# An antibody Fv against ribosomal protein bS18

The binder covered a largely helical face of small ribosomal subunit protein bS18 from an unclassified Candidatus Peregrinibacteria. The heavy chain lay over a patch of isoleucines and phenylalanines, and the light chain over an adjoining, more polar loop and the start of a helix.

Target: MTAGRSLKPCIFCIEKINYVDYKNLGVLRFFISRYGKIIPRYYTGVCLRHQKRVTRAIKRAREMAILPFVR

Starting design: VH: QVQLVQSGAEVKKPGSSVKVSCKASGYTLTYYQTHWVRQAPGQGLEWIGWIFTYFGKTEYNEKFKGKATITADESTNTAYMELSSLRSEDTAVYYCARGRLLGGADYWGQGTLVTVSS VL: DIQMTQSPSTLSASVGDRVTITCRSSQSLNPDVADNYLEWYQQKPGKAPKLLIYKASTLHSGVPARFSGSGSGTEFTLTISSLQPDDFATYYCFQNYYPPQTFGQGTKVEVK

Here is the predicted structure of the unmutated complex.
């Protein structure tokens, strides 16, 4: 049970996922809005640690040209 | 022990509707995708759509938009798919399957035969 | 929509044979270095499909090591290194990233 961010546990914590791979677009797509912006933690429901890792992974995927930048 | 148990076979007339249930046990459906897939007699697999309650998302194959409605009830840990305006071409076995965030539908329901005949 | 085309549609084989099934997508599933969301399923008559491989090459837990997957972009392969009696079944590839998700038409592996 995570406190202070969401009523539901972090999906990464439930699945015991410590590493967020920048190549895993099937996961990263849930954290990007239809306008290409990274969705804030308040709306994603994940814990702070995993939100930071997702954010880093999205930025890395953009640097590697496998995800578009914000419009 | 993860398990998905679907509701029983249905015989329906053209123009009617059917609601198939998929009860999950051994896991919380909220944290997984639930896919719906059909297989007409002697045919291959056809993806209908999925629901992913954690993210509040549903996705549909365009072919089934307006025909299929996928929902879930977290309090009963059960997913549903309703098919409307049934036609004989909708006769098939309908499966639900648990999809993982990292990929793969690792557990499947036993299937529900829906027969549409006059 | 991404179409997934399997070949062959039917394959006759004997126990011990090396079996190769190909799945080709109408569009790349792997732009640049991204993971391939390509899955393989086994189905026997009257039964639900069973996951063999996900992300093109990752073997699902409990699946025998004789199964392997490879490929990227538009062409993917399922290989059974030494066919066993339990492996006579129909095999489907599935792309699980671009809506609508799509199955290949299936490959039936049957006794020679």
């Amino acid at each position: 049970m995570t406190a202070g961010r969401s009523l539901k546990p972090c999906i990464f914590c439930i699945e015991k996922i410590n590493y967020v791979d920048y190549k895993n677009l099937g996961v990263l797509r849930f954290f990007i809005s239809r306008y290409g912006k990274i969705i804030p933690r308040y709306y994603t429901g994940v814990c702070l640690r995993h939100q930071k890792r997702v954010t880093r992974a999205i930025k890395r995927a953009r640097e590697m040209a496998i995800l578009p930048f914000v419009r | 022990q993860v398990q998905l148990v679907q509701s029983g076979a249905e015989v329906k007339k053209p123009g009617s509707s059917v609601k198939v249930s998929c009860k999950a046990s051994g896991y919380t459906l909220t944290y997984y995708q639930t896919h719906w897939v059909r297989q007409a007699p002697g045919q291959g697999l056809e993806w209908i759509g999925w629901i992913f309650t954690y993210f509040g998302k549903t996705e549909y194959n365009e072919k089934f938009k307006g025909k299929a409605t996928i929902t879930a009830d977290e309090s009963t840990n059960t997913a549903y798919m309703e098919l409307s305006s049934l036609r004989s071409e909708d006769t098939a076995v309908y499966y639900c399957a648990r999809g993982r965030l990292l990929g793969g539908a690792d557990y499947w329901g036993q299937g529900t035969l829906v027969t549409v005949s006059s | 929509d991404i179409q997934m085309t399997q070949s062959p549609s039917t394959l006759s084989a004997s126990v011990g044979d090396r079996v190769t099934i190909t799945c080709r997508s109408s569009q790349s599933l792997n732009p640049d270095v991204a993971d391939n969301y390509l899955e393989w399923y086994q189905q026997k008559p009257g039964k639900a499909p069973k996951l063999l491989i996900y992300k093109a090459s990752t073997l699902h837990s409990g699946v025998p090591a004789r199964f392997s997957g490879s490929g990227s972009g538009t062409e993917f392969t399922l290989t059974i290194s030494s066919l066993q009696p339990d492996d006579f079944a129909t095999y489907y590839c599935f792309q699980n990233y671009y809506p609508p998700q799509t199955f290949g038409q299936g490959t039936k592996v049957e006794v020679k």

All structures, and every judgment of whether binding rose, fell or held, came from computation rather than measurement. Each variant was built on and compared with the reference, the best design up to that point. Numbering runs sequentially along each chain. Binder residues are labelled heavy or light, and all others belong to the target.

## The hydrophobic patch and its borders

The first variant had phenylalanine in place of heavy Tyr32, tyrosine in place of heavy Phe55 and asparagine in place of light Tyr37. The tyrosines had hydrogen-bonded to Glu15 and Asn24, respectively, and heavy Phe55 had rested on Ile11, Phe30 and Phe31. The mutations yielded a binder predicted to grip far less firmly than the reference. No reliable pose emerged, so lost hydrogen bonds remained only a possible explanation.

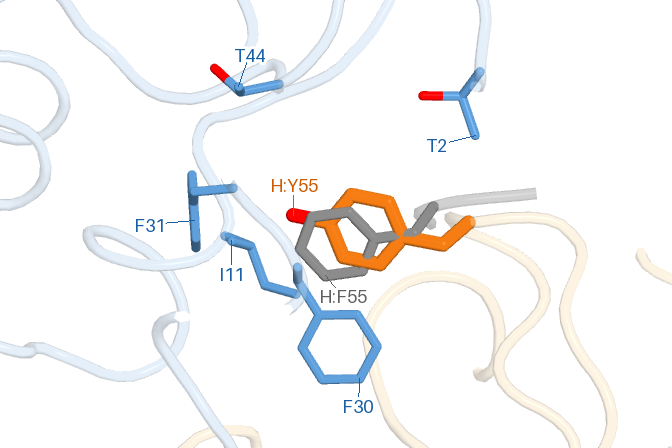
Tyrosine (orange) in place of heavy Phe55 (gray), with target Ile11, Phe30 and Phe31 (blue). Here and below, any dashes link polar atoms that lie close in one sampled model; some don't hold up in repeat predictions, and the text doesn't count them.

Next came methionine in place of heavy Tyr54, valine in place of heavy Phe55, lysine in place of light Pro31 and glutamine in place of light Asp35. Heavy Tyr54 had hydrogen-bonded to the backbone of Pro9, Ile11 and Gly45, beside heavy Phe55 on the patch. Light Pro31 had grazed Ile66, and light Asp35 had held Lys23. Taken together, the mutations appeared to disfavor predicted binding. Methionine touched Ile11 and Thr44 without those bonds, and valine reached only Phe30, suggesting that the aromatics fitted better.

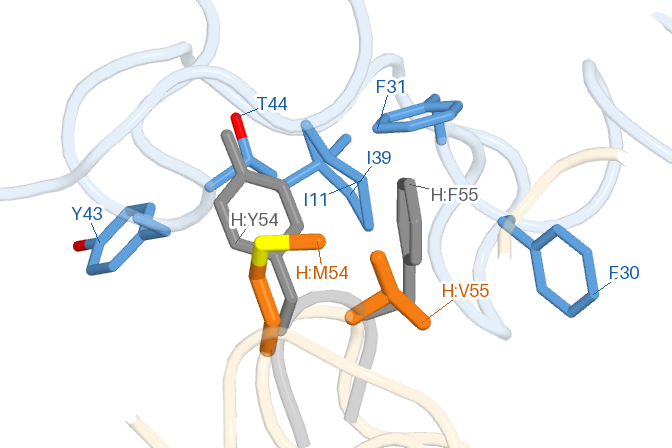
Methionine and valine in place of heavy Tyr54 and Phe55 near target Ile11, Phe30 and Thr44, with the old binder laid onto the new pose.

Another variant put threonine in place of heavy Tyr31, leucine in place of heavy Tyr54 and phenylalanine in place of heavy Leu101. All the original residues had touched Ile11, with heavy Leu101 also meeting Phe12, Val27 and Phe30. Predicted binding was sharply down. The complex could not be modelled with confidence, leaving the cause unresolved.

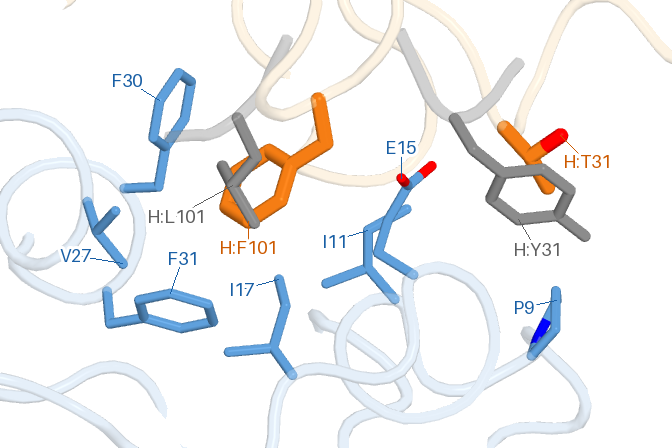
Phenylalanine and threonine in place of heavy Leu101 and Tyr31, with target Ile11, Val27 and Phe30.

Isoleucine in place of heavy Gln33 and asparagine in place of heavy Leu101 were combined with phenylalanine in place of light Ala34 and serine in place of light Asp35. Heavy Gln33 had skimmed Phe30 beside the well-seated leucine, while the light residues had touched Leu25 and Lys23. The resulting binder was expected to grip less firmly. Isoleucine settled against Phe30, but asparagine only brushed Ile17 and both light positions disengaged. A polar amide probably suited the hydrophobic patch poorly.

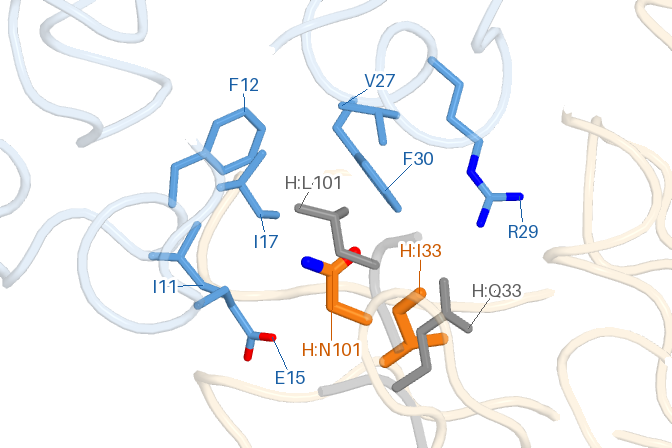
Asparagine and isoleucine in place of heavy Leu101 and Gln33, with target Ile11, Phe12 and Phe30.

The next variant carried phenylalanine in place of heavy Tyr31, tyrosine in place of heavy Lys57 and arginine in place of light Tyr37. These positions had contacted Ile11 and Ile14, Phe30, and Asn24 and Gly26, respectively. As a set, the mutations appeared unfavorable in the prediction. Phenylalanine traded Ile11 for Pro9, and arginine made only glancing contacts. These losses may have outweighed new salt bridges to Arg29 and Lys23 and the new tyrosine's bond to the Arg29 backbone.

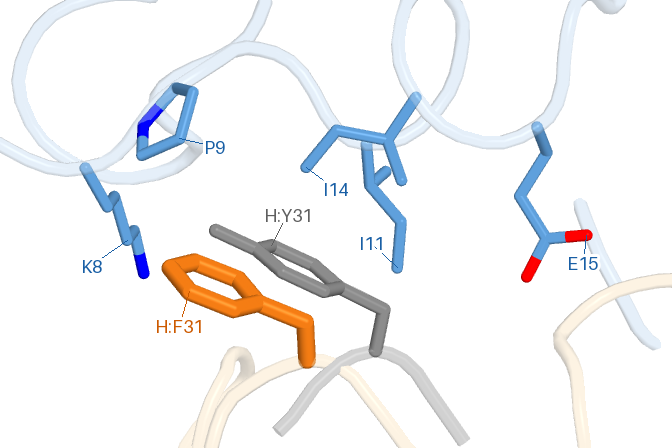
Phenylalanine in place of heavy Tyr31, with target Pro9, Ile11 and Ile14.

Aspartate in place of heavy Tyr54, the backbone-bonding residue, was paired with tyrosine in place of light Val33, which had leaned on Lys23 and Ile66. Computed binding fell steeply, and no dependable pose was found. A short, charged side chain plausibly could not reproduce the tyrosine's reach, although the added light-chain bulk may also have mattered.

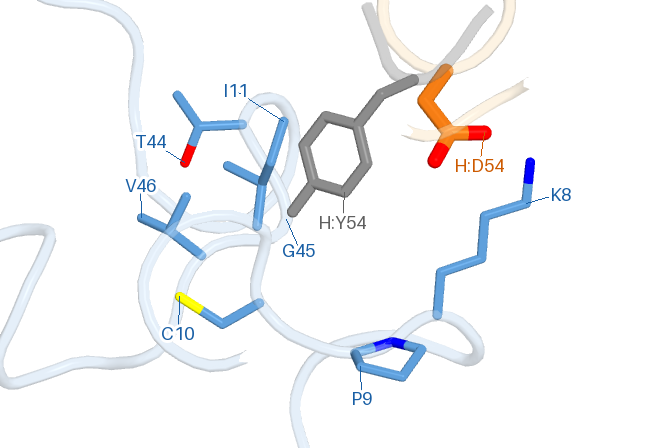
Aspartate in place of heavy Tyr54 near target Pro9, Ile11 and Gly45, with the variant laid onto the earlier pose.

## The polar loop and the neighboring patch

One variant had isoleucine in place of light Asp35 and histidine in place of light Tyr37. The aspartate had made a backbone hydrogen bond with Lys23 but sat near the like-charged Asp21, and the tyrosine had bonded to Asn24. The pair yielded a binder predicted to grip more firmly, and it became the reference. Isoleucine made no lasting contact, histidine bonded to the Gly26 backbone, and light Asn36 engaged the Lys23 backbone. Relief of charge repulsion may have contributed, though earlier variants that removed this aspartate among other mutations had fared worse.

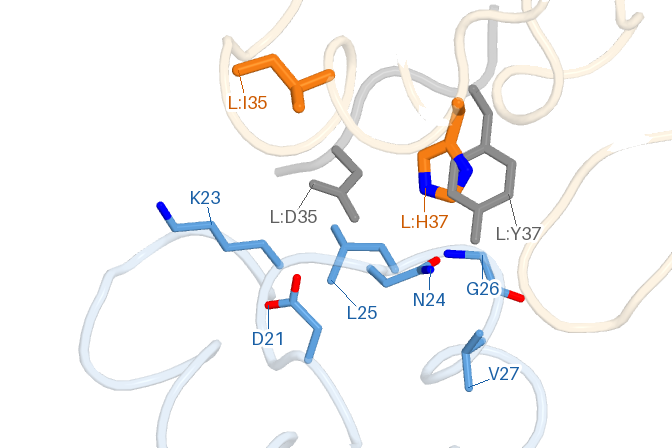
Isoleucine and histidine in place of light Asp35 and Tyr37, with target Asp21, Lys23, Asn24 and Gly26.

Methionine in place of heavy Leu101 was then joined by isoleucine in place of light Asn36. In the new reference, the leucine also reached Ile17 and Glu15, and the asparagine held Lys23 and Asn24. Together, the mutations appeared to disfavor modelled binding strongly. Methionine kept the central hydrophobic contacts but lost Ile17 and Glu15, while isoleucine left the loop. Either loss could have been responsible.

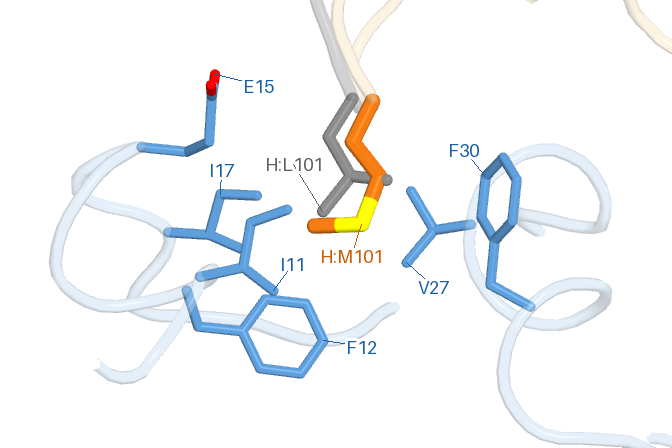
Methionine in place of heavy Leu101, with target Ile11, Phe12, Ile17 and Phe30.

The following variant had tyrosine in place of heavy Gln33, methionine in place of heavy Tyr54, serine in place of light Asp32 and glycine in place of light Val33. The heavy residues had grazed Phe30 and bonded to the backbone around Ile11, respectively. Light Asp32 had formed a salt bridge with Lys23, and light Val33 had touched Leu25. Predicted binding was far down. Tyrosine met Phe30 and serine bonded to Asp21, but glycine made no contact. Methionine again lacked the backbone bonds, a likely part of the cost.

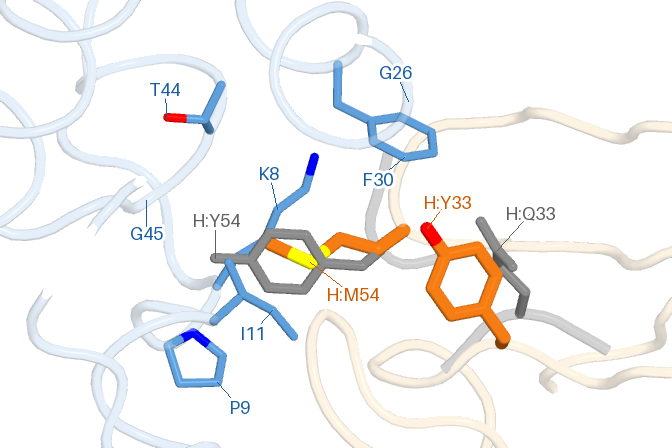
Methionine and tyrosine in place of heavy Tyr54 and Gln33, with target Ile11, Phe30 and Gly45.

Isoleucine in place of heavy Phe52, arginine in place of heavy Leu101 and tryptophan in place of light Tyr97 came next. Both heavy residues had lain against Ile11 and Phe30, and the tyrosine against Leu25 and Gly26. This binder was expected to grip much less firmly. Its pose was uncertain, but placing a charge on the hydrophobic patch was a plausible liability.

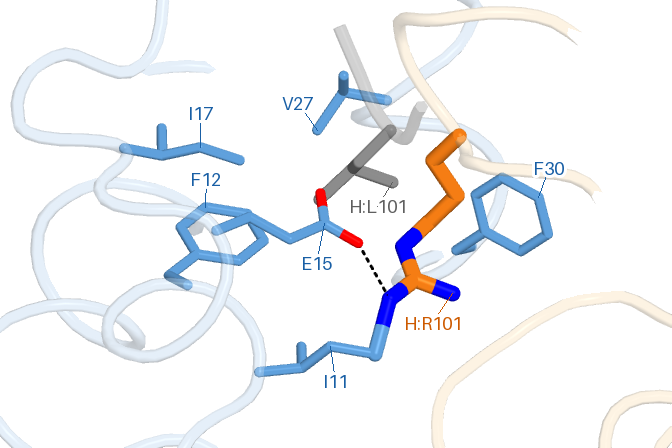
Arginine in place of heavy Leu101, with target Ile11, Phe12, Val27 and Phe30.

## The edge around Leu25 and Ile66

A further variant placed isoleucine in place of heavy Thr58, glycine in place of light Asp32 and leucine in place of light Tyr97. The threonine had no stable target contact, the aspartate had paired with Lys23, and the tyrosine had covered Leu25 and Gly26. Collectively, the mutations appeared to favor predicted binding, and all were carried forward. Leucine retained Leu25 and the backbone bond to Arg29, while isoleucine and glycine made no stable contact. Heavy Tyr31 regained Ile11, and heavy Tyr32 its bond to Glu15. The gain may have reflected this resettling, and it came despite loss of the salt bridge.

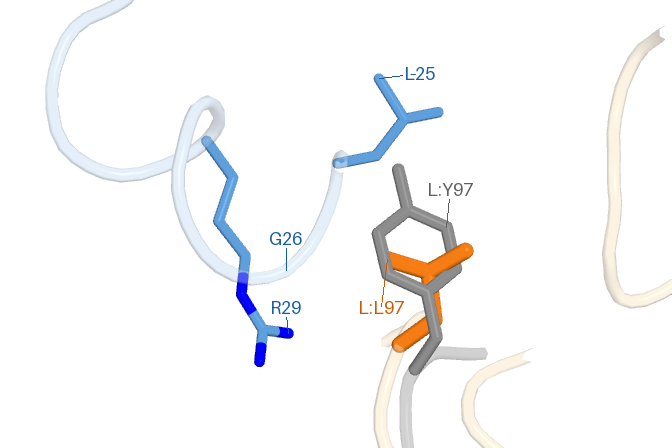
Leucine in place of light Tyr97, with target Leu25, Gly26 and Arg29.

The next set comprised proline in place of heavy Thr53, isoleucine in place of light Pro31, glutamine in place of light His60 and asparagine in place of light Gln101. Light Pro31 had rested on Leu25 and light Gln101 had brushed Arg29, while the others lay clear of the target. Computed binding was up, making this the reference. Of the new residues, only isoleucine touched the target, at Ile66. Light Ala34 also reached Ile66 and light Val33 reached Tyr22, so fuller hydrophobic coverage of this edge was a reasonable explanation.

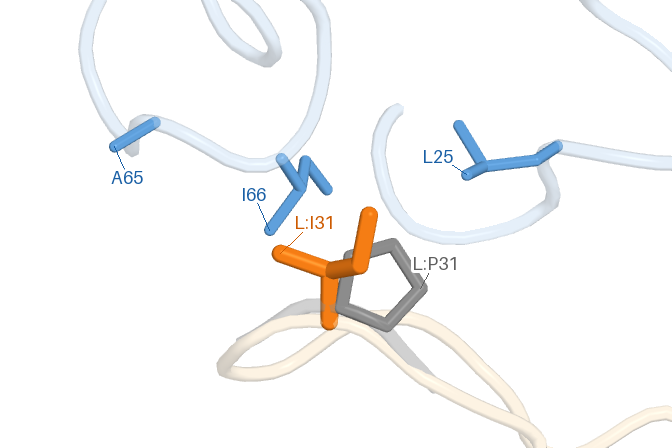
Isoleucine in place of light Pro31, with target Leu25, Ala65 and Ile66.

Lysine in place of light Gly32 was tested with aspartate in place of light His37. The glycine had skimmed Ile66, and the histidine had bonded to Asn24 and covered Gly26. The pair gave a binder with a weaker predicted grip. Both new residues made only faint contacts, and the recent gains at Tyr22 and by light Ala34 disappeared. Aspartate probably could not replace the ring's packing and hydrogen bond.

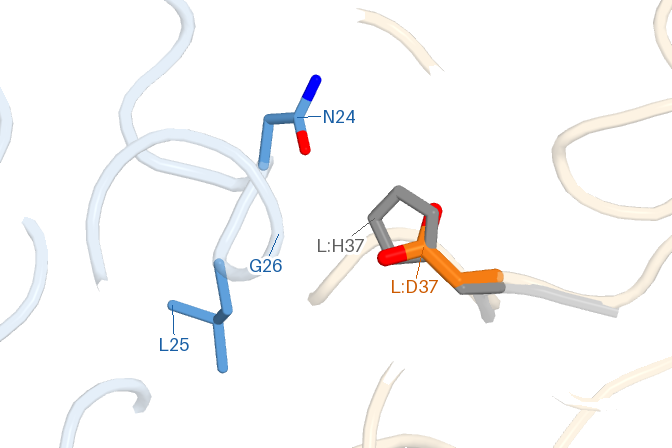
Aspartate in place of light His37, with target Asn24, Leu25 and Gly26.

## The patch together with its light-chain flank

Another variant had valine in place of both heavy Leu101 and light Ile31, which had contacted the central patch and Ile66, respectively. Taken as a pair, the mutations appeared strongly unfavorable to modelled binding. The heavy valine kept only Val27, and the light valine shifted to Leu25. The shorter side chains seemed to lack the necessary reach.

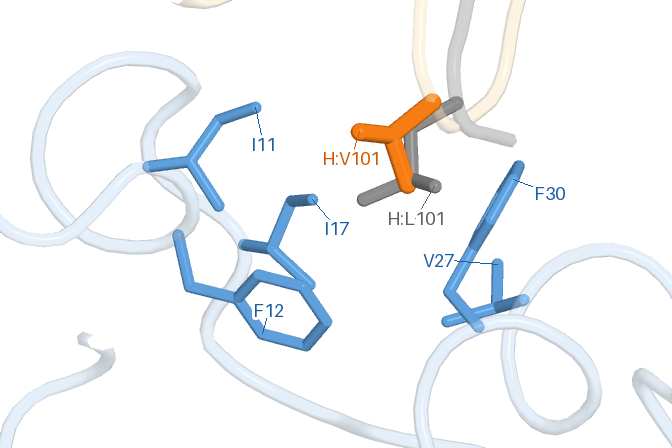
Valine in place of heavy Leu101, with target Ile11, Phe12, Val27 and Phe30.

Phenylalanine in place of heavy Tyr31, tyrosine in place of heavy Phe52 and methionine in place of heavy Leu101 were combined with valine in place of light Ala34. The heavy residues had all touched Ile11, and the alanine had met Leu25 and Ile66. Predicted binding dropped markedly. Phenylalanine and tyrosine lost Ile11, methionine lost Phe12 and Val27, valine moved to Lys23, and heavy Tyr32 released Glu15. Even conservative mutations, in combination, apparently disturbed the fit.

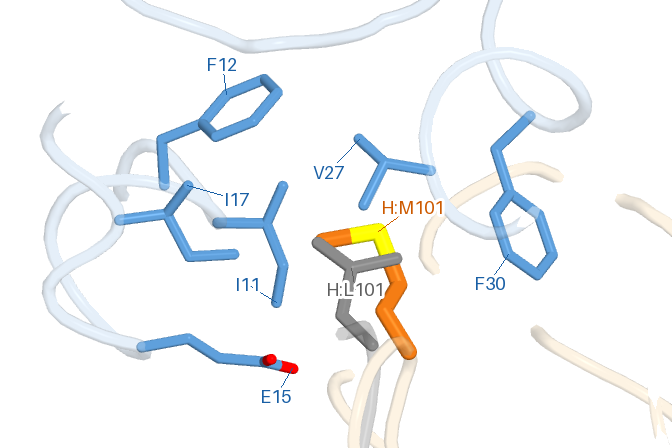
Methionine in place of heavy Leu101, with target Ile11, Phe12, Glu15 and Phe30.

## What the predictions favored

The best design carried heavy Pro53 and Ile58 with light Ile31, Gly32, Ile35, His37, Gln60, Leu97 and Asn101. It had a confidently modelled interface and was predicted to bind far better than the start.

Final design: VH: QVQLVQSGAEVKKPGSSVKVSCKASGYTLTYYQTHWVRQAPGQGLEWIGWIFPYFGKIEYNEKFKGKATITADESTNTAYMELSSLRSEDTAVYYCARGRLLGGADYWGQGTLVTVSS VL: DIQMTQSPSTLSASVGDRVTITCRSSQSLNIGVAINHLEWYQQKPGKAPKLLIYKASTLQSGVPARFSGSGSGTEFTLTISSLQPDDFATYYCFQNLYPPNTFGQGTKVEVK

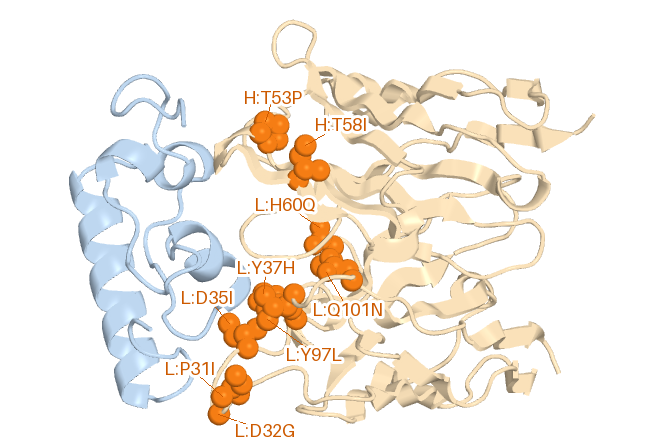
The final complex, with the target pale blue, the binder pale orange and side chains that differ from the start as orange spheres.

The predictions favored keeping the patch of Ile11, Phe12, Val27 and Phe30 covered by heavy Leu101 and the aromatic heavy Tyr31, Trp50, Phe52 and Phe55. They also favored tyrosine at heavy 54 for bonds to the target backbone, and at heavy 32 for Glu15. Every variant that replaced heavy Leu101 or Tyr54 fared worse, although none tested either alone.

On the light chain, the predictions favored modest hydrophobic side chains at 31, 33, 34 and 97 against Tyr22, Leu25 and Ile66, an uncharged residue at 35 near Asp21, and a hydrogen-bonding ring at 37 for Asn24 and Gly26. They argued against polar or shortened side chains on the central patch, charge at light 37, and trading close packing for peripheral salt bridges.